Mutating a nanobody against Pseudomonas acyl carrier protein

The target, acyl carrier protein from Pseudomonas: MNRNEIQQHVFNTIGRILVDKSEIHEDSSFKDLMLDEDDVNELFKQLQDDYGFEFPAAVKLRAVEKPEELILPMLVDLILMLKKDQPKRSGEKTEGTSKE

The starting nanobody, numbered sequentially along its chain: EVQLVESGGGQVETGGSLRLSCQASGSISGILALAWFRQRPGKEREFVATIFVGGSVATYGSSVKGRFTISRDNAKSTVYLQMNSLKPEDTAVYYCYAWMLEDSSWGQGTQVTVSS

Every structure and binding outcome described here is a computational prediction, not a measurement.

1. Compared with the starting design, our first baseline, does D103E improve binding? No, predicted binding is on a par. Binder Asp103, in CDR3, hydrogen-bonds to target Arg62 through its backbone, and glutamate does the same. A backbone bond probably gains little from a longer side chain, and Asp103 stays.

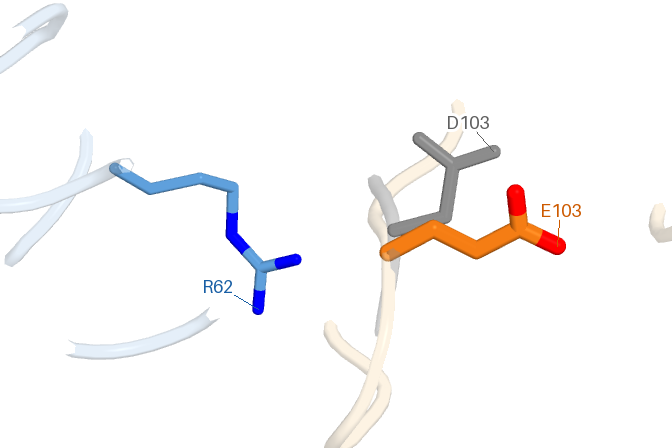
D103E beside target Arg62, with the old side chain in gray, the new one in orange and target residues in blue. The close-ups each come from a single predicted structure, whose polar contacts are dashed; the text follows the consensus of the predictions, so the two can differ.

2. Does Y97R improve binding to the target? No, it makes predicted binding far worse. In CDR3, binder Tyr97 hydrogen-bonds to target Glu69 and rests against both Glu69 and Met74. Arginine could in principle pair with the glutamate, but the variant yields no reliable model of the complex, so the cause is uncertain. Tyrosine is kept.

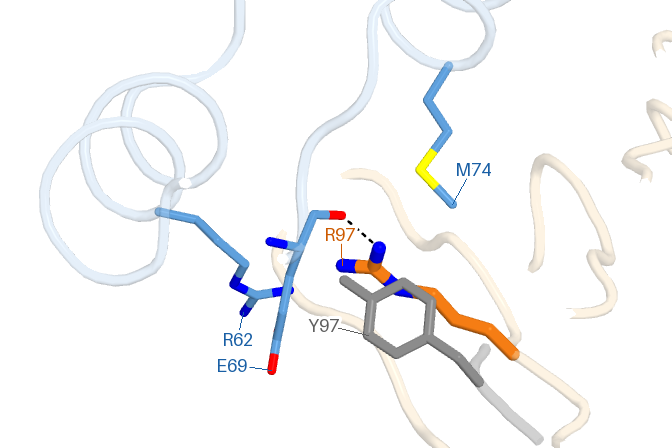
Y97R with target Arg62, Glu69 and Met74.

3. Which way does S104E move binding? Sharply downward, in the prediction. Binder Ser104, in CDR3, hydrogen-bonds to target Glu69. Glutamate forms a salt bridge with target Lys66 but brings its negative charge close to Glu69, and binder Tyr97 loses its hold on that residue. Repulsion and extra bulk probably outweigh the new bridge, and the mutation is dropped.

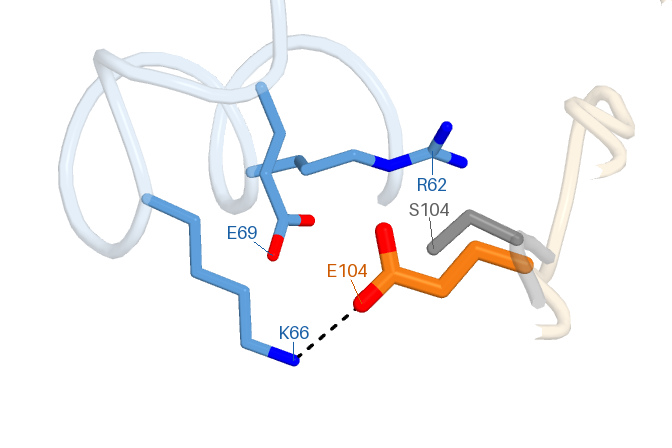
S104E with target Arg62, Lys66 and Glu69.

4. Would F52S disrupt binding? No, it enhances predicted binding. Binder Phe52, in CDR2, lies against target Asp77, Leu78 and Met81, whereas serine touches only Asp77. Elsewhere, binder Thr59 gains contact with target Asp27, and binder Trp99 with target Arg62. A small polar group may suit the aspartate better and let the nanobody settle differently. This variant becomes the baseline.

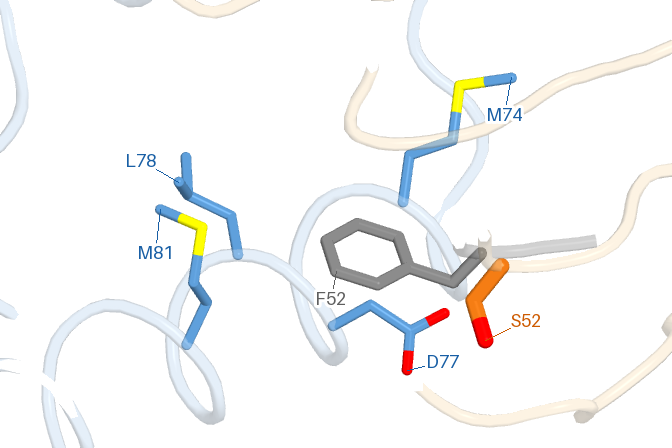
F52S with target Met74, Asp77, Leu78 and Met81.

5. Is complex formation favored or disfavored by L32R? The prediction is that it is disfavored. Binder Leu32, in CDR1, sits against target Met81, and so does arginine. The contacts alone do not explain the decline, though a charge is plausibly a poor neighbor for nonpolar methionine. Leucine remains.

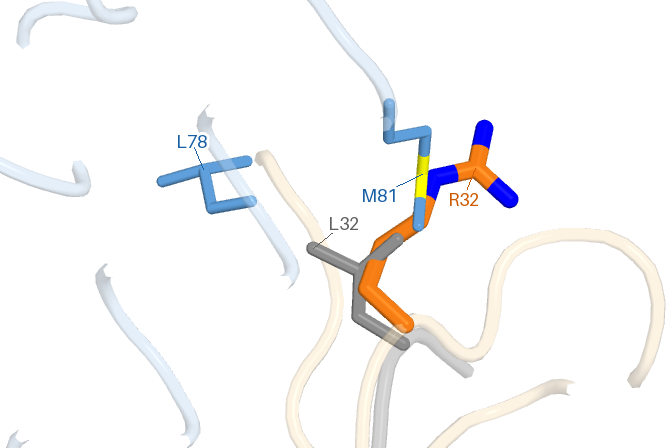
L32R with target Leu78 and Met81.

6. Against the baseline, does the D103N variant bind better? No, its predicted binding is about the same. Asparagine keeps the backbone hydrogen bond to target Arg62, although binder Trp99 no longer touches that arginine. As with glutamate, the side chain seems to matter little, even with the charge removed. The baseline is unchanged.

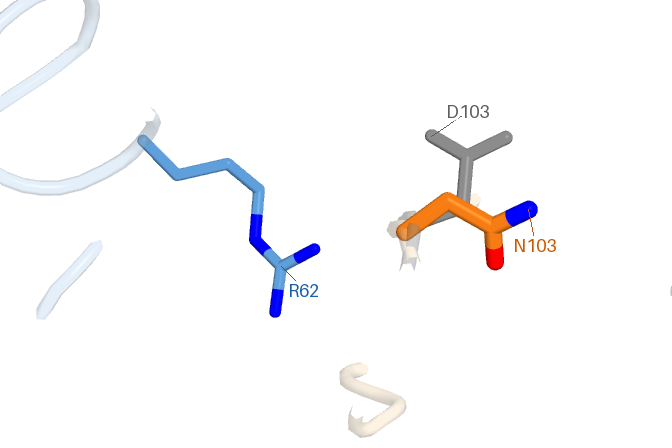
D103N with target Arg62.

7. Does T59Y improve binding? No, modelled binding is much worse. Binder Thr59, in CDR2, nestles against target Glu26, Asp27 and Pro73. Tyrosine gives up Asp27 and reaches target Arg3, forming a hydrogen bond. Meanwhile, binder Phe37 parts from target Ile71, and binder Trp99 from target Arg62. The large ring may shift the whole nanobody, and threonine is retained.

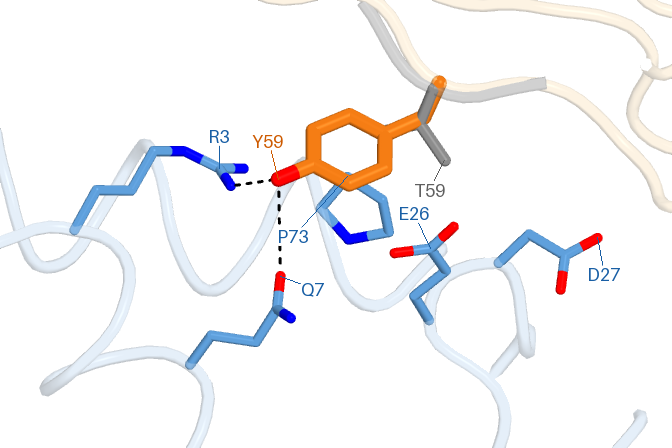
T59Y with target Arg3, Gln7, Glu26, Asp27 and Pro73.

8. In which direction does S104G change binding? Downward: predicted binding deteriorates. In the current baseline, binder Ser104 only grazes target Arg62 and Glu69. Glycine keeps just the faint Arg62 contact, and binder Trp99 loses touch with that arginine. Such light contacts explain little, but glycine may make CDR3 too flexible. Serine stays.

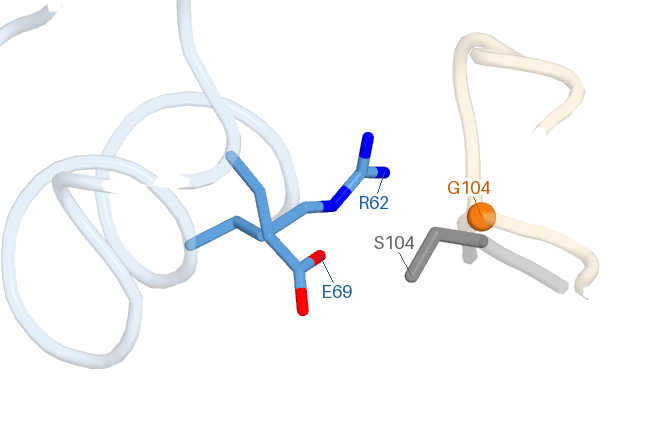
S104G with target Arg62 and Glu69.

9. Would L32D disrupt binding? Yes, predicted binding is severely disrupted. Aspartate still touches target Met81, as leucine does, while binder Phe37 trades target Ile71 for Met74. Both charges now fare poorly at binder position 32, which suggests a cost to placing either against this nonpolar surface. The mutation is discarded.

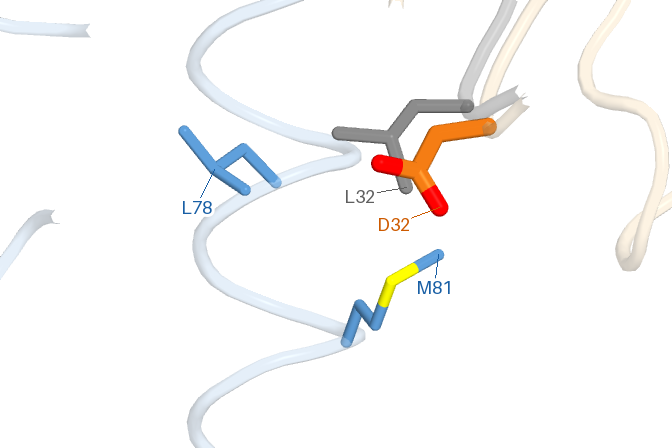
L32D with target Leu78 and Met81.

10. Does Y97S favor or disfavor complex formation? It strongly disfavors the modelled complex. Serine makes no lasting contact where tyrosine engages target Glu69 and Met74, and binder Trp106 loses its hydrogen bond to Glu69. Binder Arg45 gains a salt bridge to Glu69, and binder Ser104 a hydrogen bond to target Arg62, but these do not compensate. Taken with Y97R, this suggests that the aromatic ring matters, and Tyr97 stays.

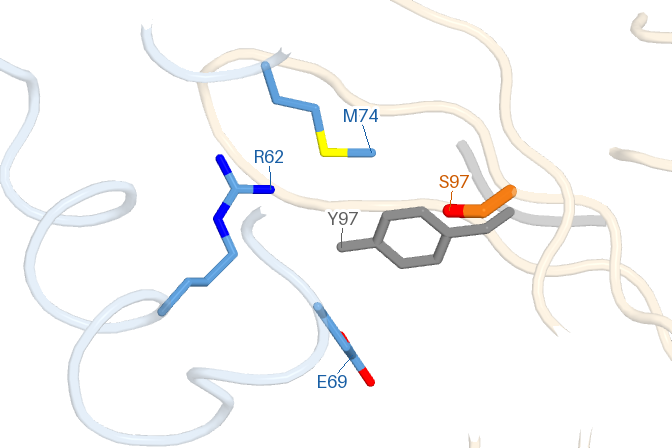
Y97S with target Arg62, Glu69 and Met74.

11. Does the S104L variant bind better than the baseline? No, predicted binding declines steeply. Leucine presses against target Arg62, which serine only brushes. However, binder Tyr97 and Trp106 both lose their hydrogen bonds to target Glu69, and binder Phe37 leaves target Ile71. Like glutamate, leucine seems too bulky to leave its neighbors undisturbed, so serine is kept.

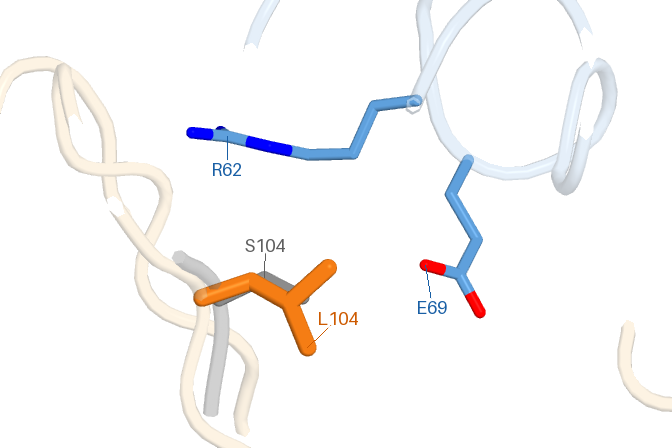
S104L with target Arg62 and Glu69.

12. Does T59L improve binding? No, it is predicted to make binding far worse. This variant has no trustworthy modelled pose, so we cannot tell what becomes of threonine's contacts with target Glu26, Asp27 and Pro73. Together with T59Y, it suggests that this partly acidic spot prefers a compact polar residue. Thr59 remains.

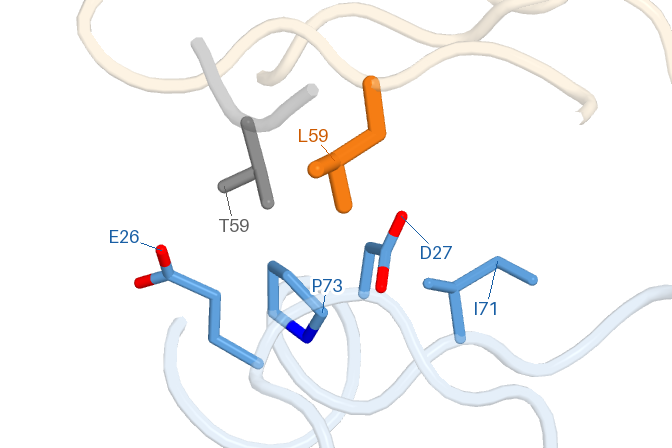
T59L with target Glu26, Asp27, Ile71 and Pro73.

13. Which way does binding move with V57W? Downward, according to the prediction. Binder Val57, in CDR2, leans on target Arg3. Tryptophan does too, but finds no further partner, and binder Trp99 loses contact with target Arg62. The added bulk may nudge the interface out of place, and valine is retained.

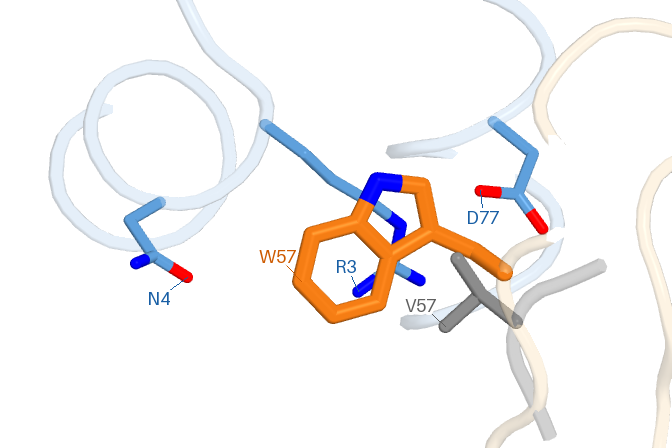
V57W with target Arg3, Asn4 and Asp77.

14. Would G55D disrupt binding? No, it enhances modelled binding. Binder Gly55, in CDR2, has no persistent contact, whereas aspartate forms a salt bridge with target Arg3. Binder Ser52 also gains a hydrogen bond to Arg3, and binder Leu32 reaches target Leu78. These gains apparently outweigh the nearby like charge of target Asp77. G55D joins F52S in the baseline.

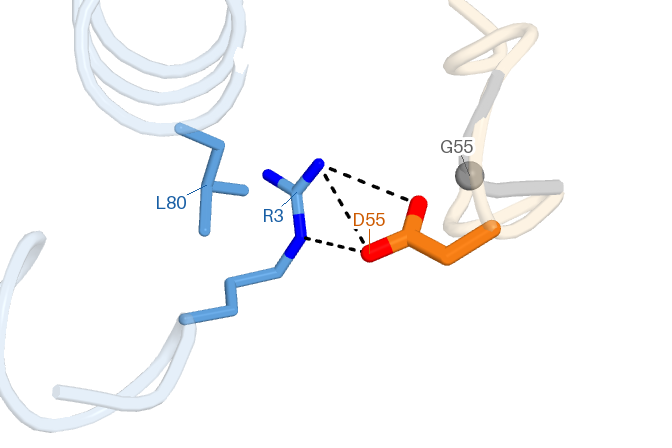
G55D with target Arg3 and Leu80.

15. Is complex formation favored or disfavored by W99F? It is predicted to be favored. Binder Trp99, in CDR3, lies on target Leu70 and Met74 in the current baseline. Phenylalanine keeps both contacts and adds target Leu78. The smaller, wholly nonpolar ring probably fits this hydrophobic patch more snugly, and the mutation is carried forward.

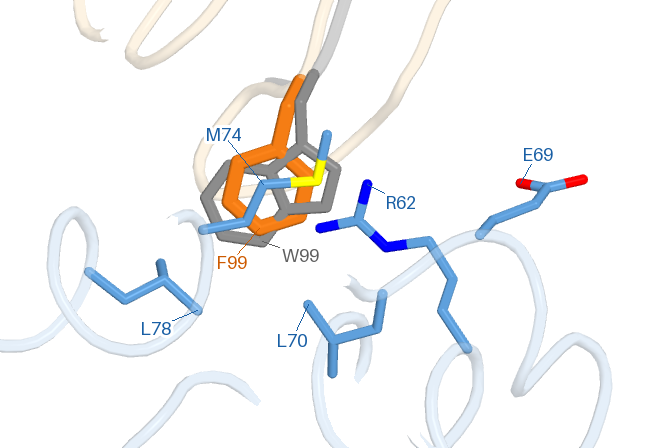
W99F with target Arg62, Glu69, Leu70, Met74 and Leu78.

16. Compared with the baseline, does A33S improve binding? No, predicted binding is on a par. Binder Ala33, in CDR1, makes only glancing contact with target Met74 and Asp77, and serine is no different. The added hydroxyl seems to find no partner, and alanine stays.

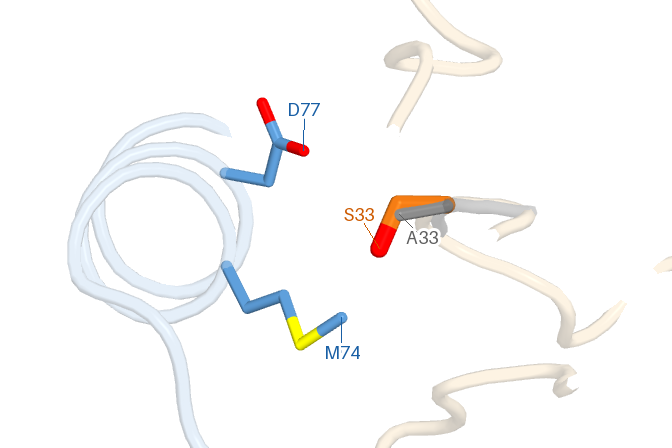
A33S with target Met74 and Asp77.

The best design carries F52S, G55D and W99F. Its predicted binding is far better than that of the starting nanobody, and its interface is modelled with confidence.

Its sequence: EVQLVESGGGQVETGGSLRLSCQASGSISGILALAWFRQRPGKEREFVATISVGDSVATYGSSVKGRFTISRDNAKSTVYLQMNSLKPEDTAVYYCYAFMLEDSSWGQGTQVTVSS

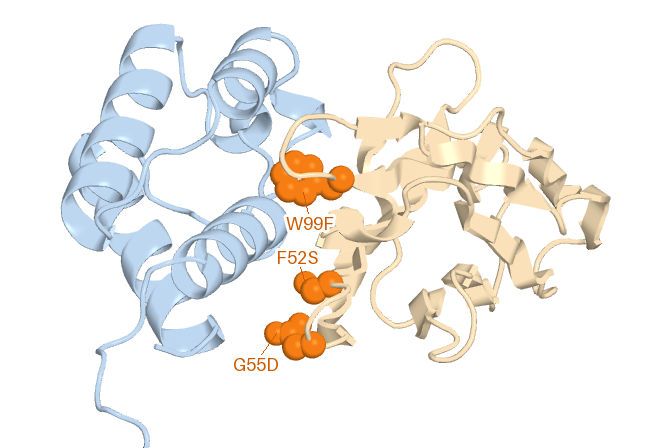
The whole final complex, with the target in pale blue, the binder in pale orange and the side chains that differ from the start as orange spheres.

What does this target want from a binder? The predictions favor nonpolar side chains over target Leu70, Met74, Leu78 and Met81, supplied by binder Phe99 and Leu32, with Tyr97 spanning target Met74 and Glu69. Around target Arg3 and Asp77, they favor a small hydrogen-bonding residue at binder position 52 and an acid at 55. Compact residues suit binder positions 57, 59 and 104.

Backbone hydrogen bonds from binder residues 100, 101 and 103 hold target Arg62, and position 103 tolerates glutamate or asparagine. The nanobody's framework also contributes, although it is untested here: Phe37 and Phe47 cover target Ile71, while Glu44 and Lys65 form salt bridges with target Lys31 and Glu26, respectively.

The predictions argue against a charge at binder position 32, arginine or serine at 97, extra bulk at 57, 59 or 104, and glycine at 104. They favor a new salt bridge or hydrogen bond only where the surrounding contacts survive.